The target is a DUF2147 domain-containing protein from a Rhodospirillaceae bacterium.

Target sequence: MIPARRLSAFAAVFCLACGGSALADSGADPRGVWLTPGGNSHVEIAPCGDKLCGRIVWLKKPKNEKGQPLRDARNEKESLRSRPILGLPVLTGFPQEPTDGVWDDGKIYSPKTGKTFRSEMEMKGRDTLKVSGCRWIRCKSQTWKRVK

Starting binder sequence: MEELMEILGFEDEEEYEFMAQFFSEEELEEMAEKVQEAANYLSFEEAKMVAFISVVVEKEGDEELKEQFEEAKKSGNYSKLFSKLVRRLNAKAQ

Here is the predicted structure of the unmutated complex.
């Protein structure tokens, strides 16, 4: 294990701190803005501390029939029910780097049901993201499409 | 049957039916026993991970899986192996 070759690859590995965005060598980057199934919202995935998180940044229908902003009304915690849906964190806790092509150990929150599930993300091309929600061993997945 | 649903934390029959595609009733009973045993010293969530992995390893007899399980035991971190096996199982269900 020769330091000079490691230093050249380590300059690449040093650029791995840059390129620890190791996303460059896979071409796969979950950060960005994503359209959810049904076309009703955009979620922006971005760093949040040492993790990746996703927030709703656009809604097709941002207001209810009374002209009021949509709220997180189905949240199990009453103290959180007044939160607006716009800006709501819906993906949390994902690692910044994948393991075997999967960003695992995250969570996904559904404001439609008020429930949170264990979640994984996997890139299926540069503009397609598979997002899953799991209870114990049974999983369901969605396909999100990149907006930008 | 209903005791299995309670011990394994199934909320409905769809979860049981999903499991029954891959595991015999005897294997599910073994899994429930392992959950109860492991819950004496692990959280319920961890006990469910360990029980699932253990039954899968016994069922498949794969030396690589056995080694991965031993490494998870040493580190005390089962989540990576659990997630890998869950992904594999859900891929088979499609």
């Amino acid at each position: 294990m020769i330091p000079a070759r490691r230093l050249s690859a380590f300059a690449a590995v040093f650029c791995l701190a840059c390129g620890g965005s190791a996303l460059a060598d896979s071409g796969a980057d979950p950060r960005g803005v994503w359209l959810t199934p049904g076309g009703n919202s955009h979620v922006e995935i971005a760093p949040c501390g040492d993790k990746l998180c996703g927030r709703i940044v656009w809604l097709k229908k941002p207001k209810n029939e009374k002209g009021q902003p949509l709220r997180d009304a189905r949240n199990e915690k009453e103290s959180l029910r007044s939160r607006p849906i716009l800006g709501l964190p819906v993906l949390t806790g994902f690692p910044q780097e994948p393991t075997d092509g999967v960003w695992d150990d995250g969570k996904i929150y559904s404001p439609k049901t008020g429930k949170t599930f264990r979640s994984e993300m996997e890139m299926k091309g540069r503009d397609t993201l598979k997002v899953s929600g799991c209870r114990w061993i049974r999983c369901k997945s969605q396909t999100w499409k990149r907006v930008k | 049957m209903e005791e299995l649903m309670e011990i394994l934390g199934f909320e409905d029959e769809e979860e049981y039916e999903f499991m029954a595609q891959f595991f015999s009733e005897e294997e599910l009973e073994e899994m429930a026993e392992k959950v109860q045993e492991a819950a004496n010293y692990l959280s319920f969530e961890e006990a469910k991970m360990v029980a699932f992995i253990s039954v899968v390893v016994e069922k498949e007899g794969d030396e690589e899986l056995k080694e991965q399980f031993e490494e998870a035991k040493k580190s005390g971190n089962y989540s990576k192996l659990f997630s890998k096996l869950v992904r594999r199982l859900n891929a088979k269900a499609q």

Every structure and outcome here is a computer's prediction of the interface, not a laboratory measurement.

## Candidate 1

The first change is methionine 19 to isoleucine, in the binder's second helix, where Met19 packs against the target's Trp136 and Ile137. With it, predicted affinity rises, and Ile19 is carried forward in the running best.

Ile19 touches the same two residues, so its own contacts do not explain the gain. Small adjustments elsewhere may: the binder's Gly9 gains a backbone hydrogen bond to the target's Arg135, and its Leu89 meets Ile137.

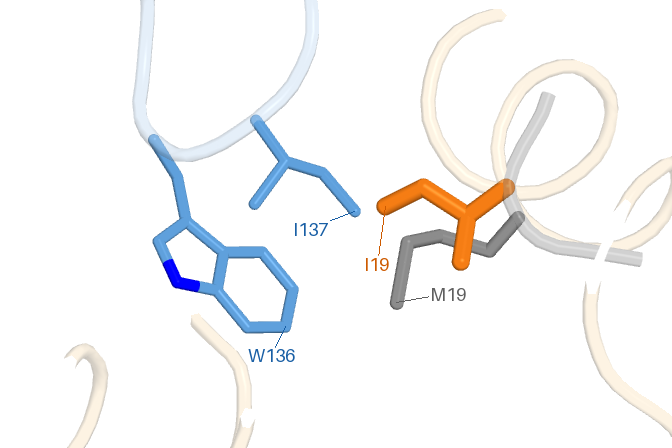
Methionine 19 (gray) to isoleucine (orange), beside the target's Trp136 and Ile137 (blue). Here and below, any dashes link polar atoms that lie close in one sampled model; the text counts only contacts that most of the models share.

## Candidate 2

Two changes fall in the sixth helix: serine 83 to histidine and asparagine 90 to aspartate. Ser83 grazes the target's Asp104, Asp105 and Glu120, while Asn90 hydrogen-bonds to the backbone of its Ile137 and Cys139. The pair compromises predicted affinity and is dropped.

His83 hydrogen-bonds to the target's Asp104 and Arg118, and Asp90 pairs with its Lys130. However, the backbone bonds at position 90 vanish, as do the salt bridges from the binder's Lys80 to Asp104 and Asp105. These losses probably outweigh the gains.

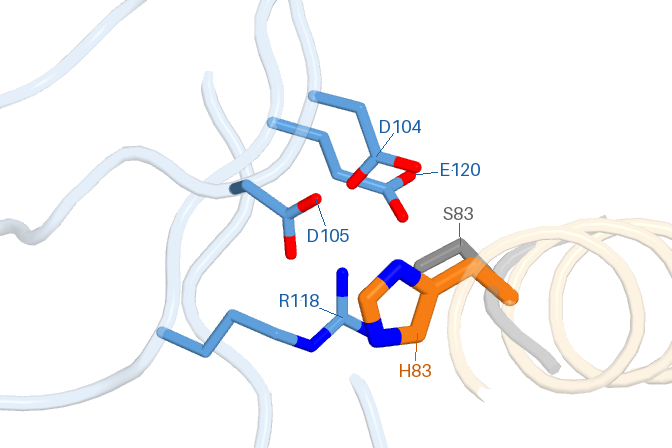
Serine 83 to histidine, near the target's Asp104, Asp105, Arg118 and Glu120.

## Candidate 3

Arginine 87 to lysine alters a sixth-helix residue that rests on the target's Val102 and forms salt bridges with its Asp104 and Glu120. The predicted effect on binding is a large decrease, so Arg87 stays.

Lys87 keeps only the Glu120 bridge, and the binder also loses Lys80's bridges and Gly9's hydrogen bond. Charge alone is apparently insufficient: arginine's broad guanidinium group can span partners that lysine's single amine cannot.

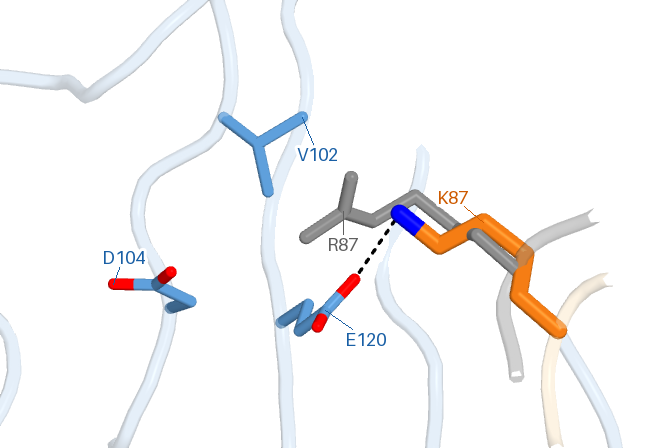
Arginine 87 to lysine, with the target's Val102, Asp104 and Glu120.

## Candidate 4

This candidate combines serine 83 to asparagine with valine 86 to tryptophan. Ser83 lies at the edge of the target's acidic patch, and Val86 packs against the target's Ile137. Should the binder carry both, its predicted affinity falls sharply, so neither is kept.

The complex cannot be modelled reliably, leaving no new contacts to read. Tryptophan may be too bulky for valine's place, although the two changes are not separated here.

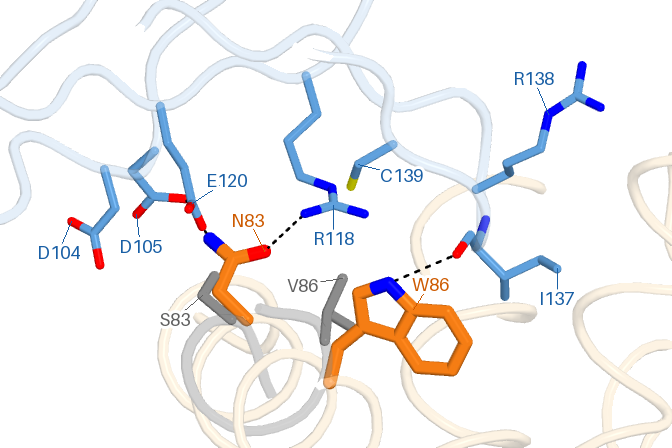
Valine 86 to tryptophan and serine 83 to asparagine, with target residues including Asp104, Asp105 and Ile137.

## Candidate 5

Next come phenylalanine 10 to tyrosine, in a loop, and glutamate 15 to threonine, in the second helix. Phe10 lies against the target's Trp136, and Glu15 forms a salt bridge with its Arg135. Predicted affinity is weakened, and the running best stands.

Tyr10 still meets Trp136, but Thr15 touches the target's Arg138 instead of Arg135, and Gly9's hydrogen bond disappears. Losing two links to Arg135 is a plausible cause.

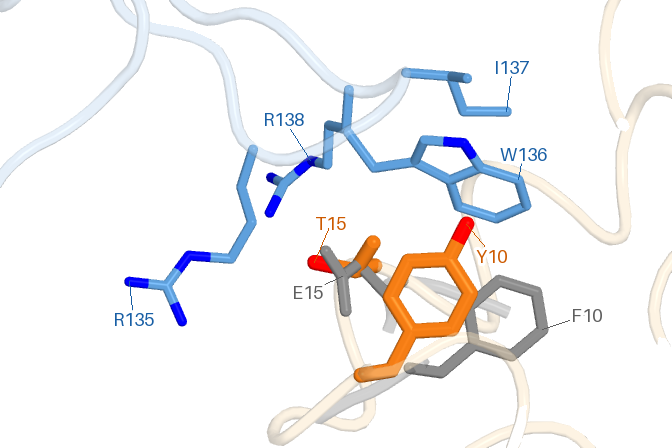
Glutamate 15 to threonine and phenylalanine 10 to tyrosine, with the target's Arg135, Trp136, Ile137 and Arg138.

## Candidate 6

Glutamate 14 to arginine and phenylalanine 18 to isoleucine both alter the second helix. Both original residues pack against the target's Arg138, and Glu14 also pairs with its charge. The computed result is a decrease in binding, and the pair is discarded.

Ile18 still touches Arg138, but Arg14 finds no stable partner, and the binder's Ile19 slips off Trp136. The charge reversal likely hurts, and losing the aromatic ring may too.

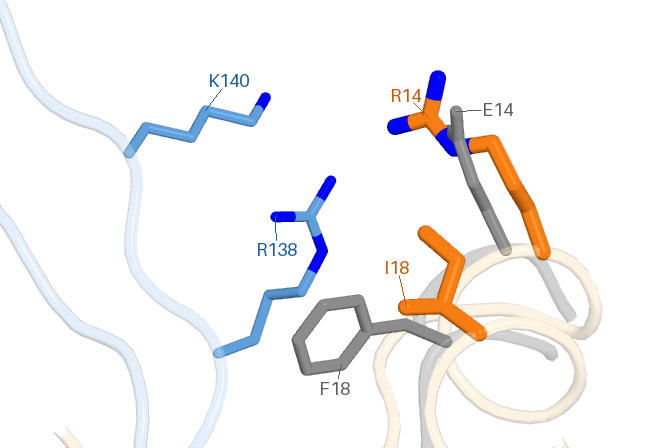
Phenylalanine 18 to isoleucine and glutamate 14 to arginine near the target's Arg138 and Lys140, with the old binder laid onto the new pose.

## Candidate 7

Glutamate 14 to isoleucine comes with phenylalanine 23 to serine. Glu14 bridges to the target's Arg138, while Phe23, in a loop, only brushes its Ile137. If the binder carries both, predicted affinity drops steeply, so both are rejected.

Ile14 hardly reaches Arg138, and Ser23 makes no lasting contact. The binder's Glu15 bridge and Gly9 bond to Arg135 also go, so a weaker hold on both target arginines probably contributes.

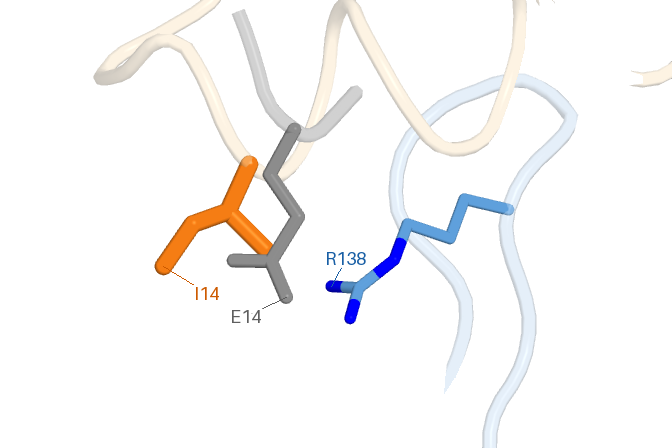
Glutamate 14 to isoleucine, beside the target's Arg138.

## Candidate 8

Lysine 48 to tryptophan, in the fourth helix, accompanies serine 83 to asparagine. Lys48 leans on the target's Trp136, and Ser83 skims its acidic patch. Predicted affinity is improved, and both changes join the running best.

Trp48 covers Trp136 and Ile137, while Asn83 hydrogen-bonds to Asp104 and Asp105. The binder's Leu8, Ile19 and Met31 leave Trp136, but its Phe44 and Gly9 now engage that residue. Either change could supply the gain, since an aromatic ring suits the hydrophobic pair and an amide suits the acids. That Asn83 fits here suggests Trp86 was the problem in candidate 4.

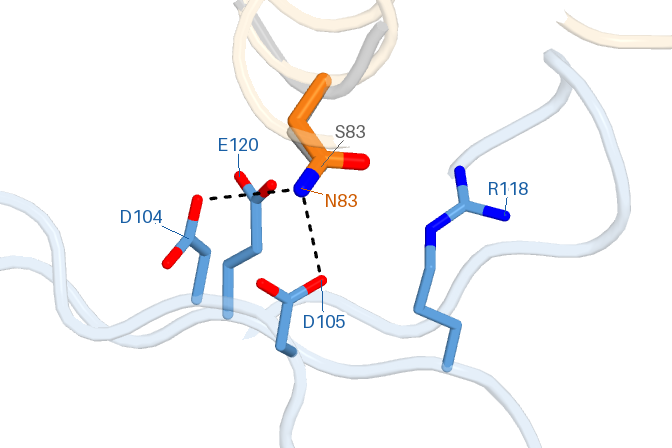
Serine 83 to asparagine, with the target's Asp104, Asp105, Arg118 and Glu120.

## Candidate 9

Lysine 80 to arginine changes the sixth-helix residue that bridges to the target's Asp104 and Asp105. Binding is predicted to stay about the same, and Lys80 remains.

Arg80 instead packs against and hydrogen-bonds to the target's Thr99. The new contact seems to offset the old ones, so these bridges may be replaceable.

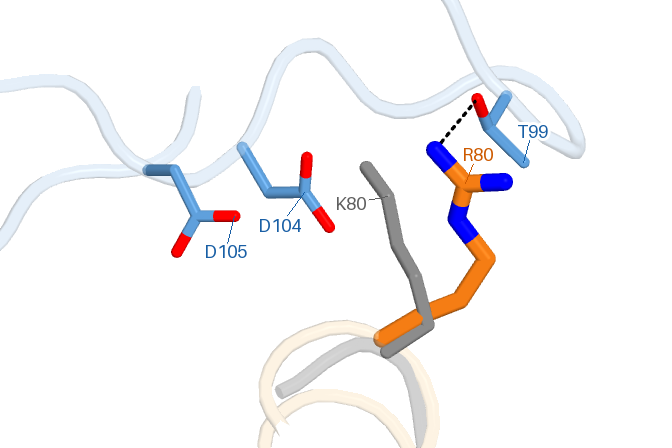
Lysine 80 to arginine, with the target's Thr99, Asp104 and Asp105.

## Candidate 10

Here the changes are glutamate 45 to asparagine and asparagine 83 to arginine. Glu45, in the fourth helix, touches the target's Trp136, and Asn83 bonds to its two aspartates. Should the binder carry this pair, predicted affinity falls, so the running best is unchanged.

Asn45 still touches Trp136. Arg83 forms salt bridges with both aspartates but sits close to the target's positive Arg118, and Gly9 loses both backbone bonds. Repulsion and the loosened loop may each contribute.

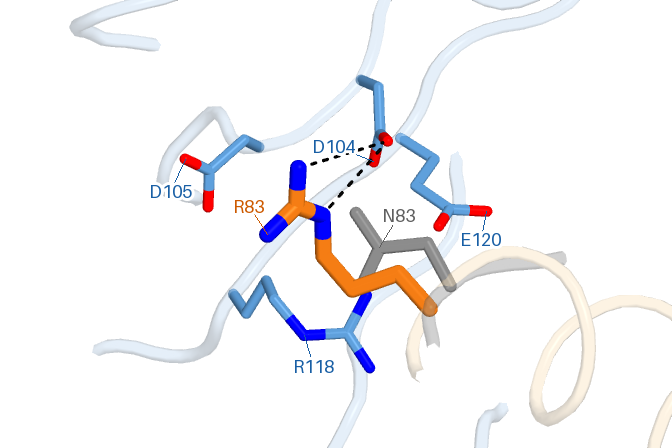
Asparagine 83 to arginine, among the target's Asp104, Asp105, Arg118 and Glu120.

## Candidate 11

Glutamate 45 to lysine is paired with valine 86 to isoleucine. The original residues pack against the target's Trp136 and Ile137, respectively. Predicted affinity is severely compromised, and neither change is kept.

Both replacements keep those partners, so direct contacts explain little. The binder's Gly9 again loses its bonds, and its Glu11 no longer packs against Arg135. Added positive charge near the target's arginines, or extra bulk at position 86, may disturb the fit.

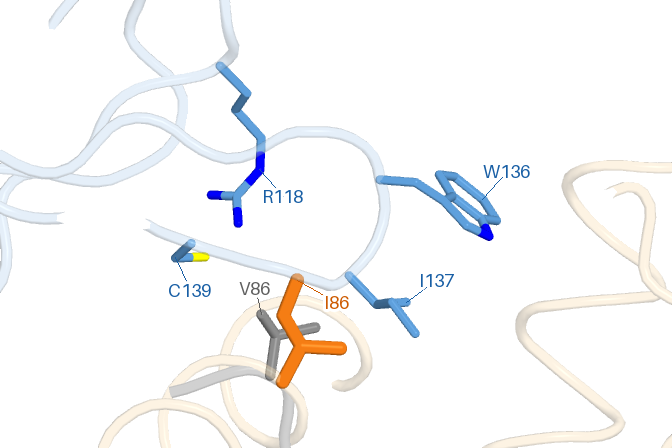
Valine 86 to isoleucine, with the target's Arg118, Trp136, Ile137 and Cys139.

## Candidate 12

This candidate takes glutamate 11 to leucine and phenylalanine 82 to leucine. Glu11, in a loop, bridges to the target's Arg135, and Phe82, in the sixth helix, packs against its Ile137. The modelled effect is a large decrease in binding, and the candidate is set aside.

Leu11 turns to Trp136, while Leu82 loses steady contact. The binder's Asp12 takes over the Arg135 bridge, but Gly9's bonds and Phe44's packing disappear. Poorer enclosure of the target's hydrophobic pair is a likely cost.

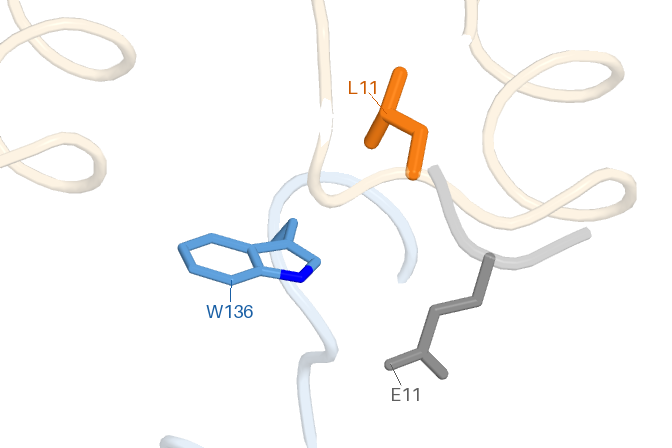
Glutamate 11 to leucine near the target's Trp136, with the old binder laid onto the new pose.

## Candidate 13

Glutamate 15 to glycine comes with asparagine 90 to phenylalanine. Glu15 pairs with the target's Arg135, and Asn90 bonds to the target's backbone. With both in the binder, predicted affinity falls sharply, and the running best stands.

No dependable arrangement of the complex emerges. Glycine has no charge and can destabilize helices, while phenylalanine's ring cannot replace asparagine's hydrogen bonds, so either could be responsible.

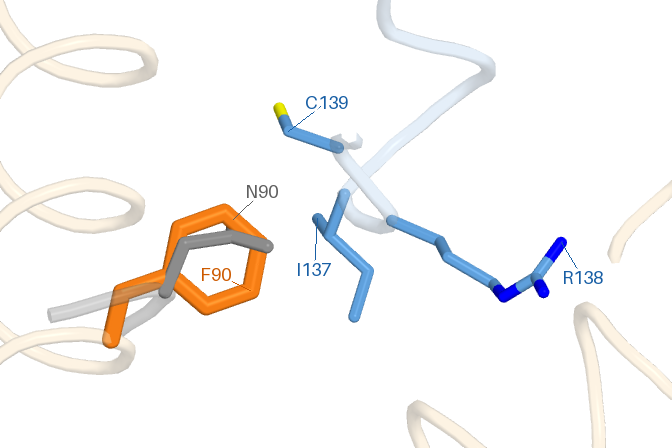
Asparagine 90 to phenylalanine near the target's Ile137, Arg138 and Cys139, with the variant laid onto the earlier design's pose.

## Candidate 14

The changes are glutamate 11 to glutamine and phenylalanine 44 to alanine. Glu11 bridges to the target's Arg135, and Phe44, in the fourth helix, lies against its Trp136. Predicted affinity is reduced, and both are dropped.

Neither replacement holds a contact, and the binder shifts. Its Ile19, Met31 and Phe82 now meet Trp136, but its Trp48 leaves Ile137. The repacking apparently cannot repay the lost charge and ring.

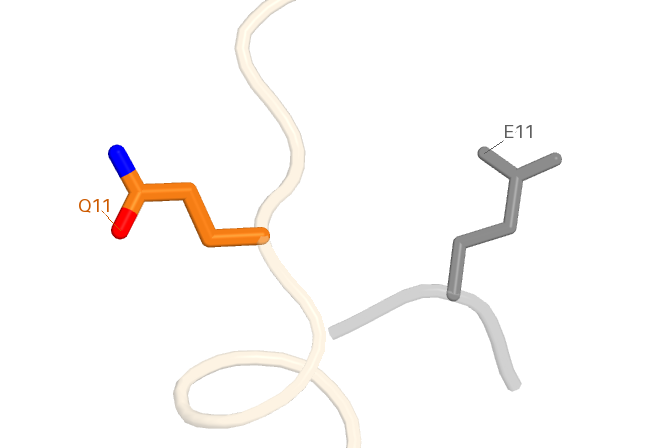
Glutamate 11 to glutamine, with the old binder laid onto the new pose and no target residue close enough to draw.

## Candidate 15

Isoleucine 19 to methionine restores the starting residue, alongside valine 57 to alanine in the fourth helix. Ile19 now touches only the target's Ile137, and Val57 has no regular partner on the target. Little change in binding is predicted, so the running best is retained.

Met19 also meets Ile137, Ala57 stays out of contact, and the binder's Ser79 gains a hydrogen bond to the target's Asp105. Isoleucine's earlier advantage may depend on its surroundings, which now include Trp48.

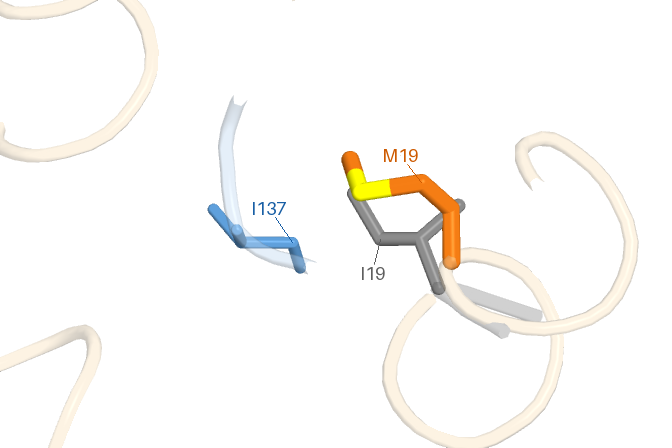
Isoleucine 19 to methionine, beside the target's Ile137.

## Candidate 16

Phenylalanine 10 to leucine is combined with phenylalanine 18 to tryptophan. Phe10 packs against the target's Trp136, and Phe18 against its Ile137 and Arg138. Should the binder carry both, predicted affinity rises, and the pair enters the running best.

Leu10 only grazes Arg135 and Trp136, while Trp18 keeps both partners. The larger ring may cover Ile137 and arginine's flat, charged end better, but the contacts do not show which change helps.

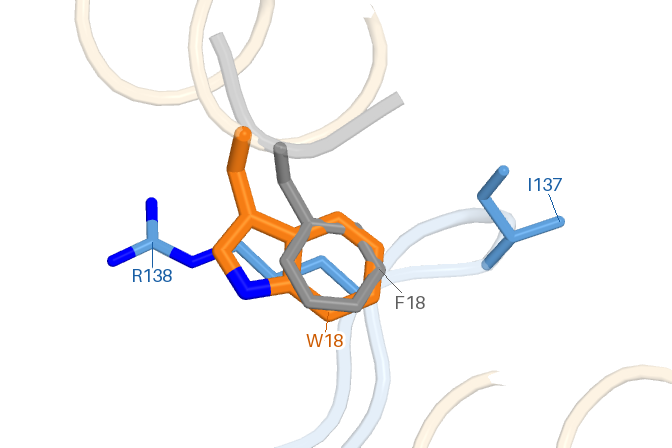
Phenylalanine 18 to tryptophan, against the target's Ile137 and Arg138.

## What the predictions favor

The best design overall is candidate 16, which differs from the start by Leu10, Trp18, Ile19, Trp48 and Asn83 and is predicted to bind far better.

Final binder sequence: MEELMEILGLEDEEEYEWIAQFFSEEELEEMAEKVQEAANYLSFEEAWMVAFISVVVEKEGDEELKEQFEEAKKSGNYSKLFNKLVRRLNAKAQ

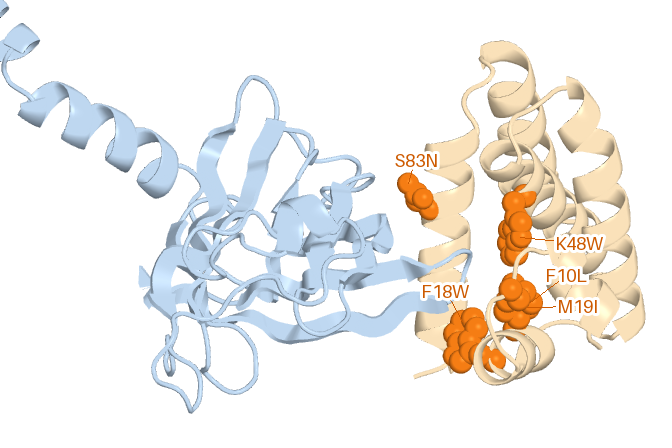
The final complex, with the target pale blue, the binder pale orange and the changed side chains as orange spheres.

The predictions favor enclosing the target's loop residues Trp136 and Ile137 in hydrophobic side chains: aromatics at binder positions 18, 44, 48, 52 and 82, and aliphatics at 19, 86 and 89. The flanking Arg135 and Arg138 suit glutamates at binder positions 11, 14 and 15. Backbone hydrogen bonds through the binder's Gly9 and Asn90 complete this grip.

At the target's acidic patch of Asp104, Asp105 and Glu120, the models favor the binder's Arg87, a neutral Asn83, and either lysine or arginine at 80.

They disfavor lysine at binder position 87 most directly. Paired changes suggest also avoiding loss of the three glutamates or of Glu45, replacement of Asn90, extra bulk at 86, smaller residues at 18, 44 and 82, and a positive charge at 83 beside the target's Arg118.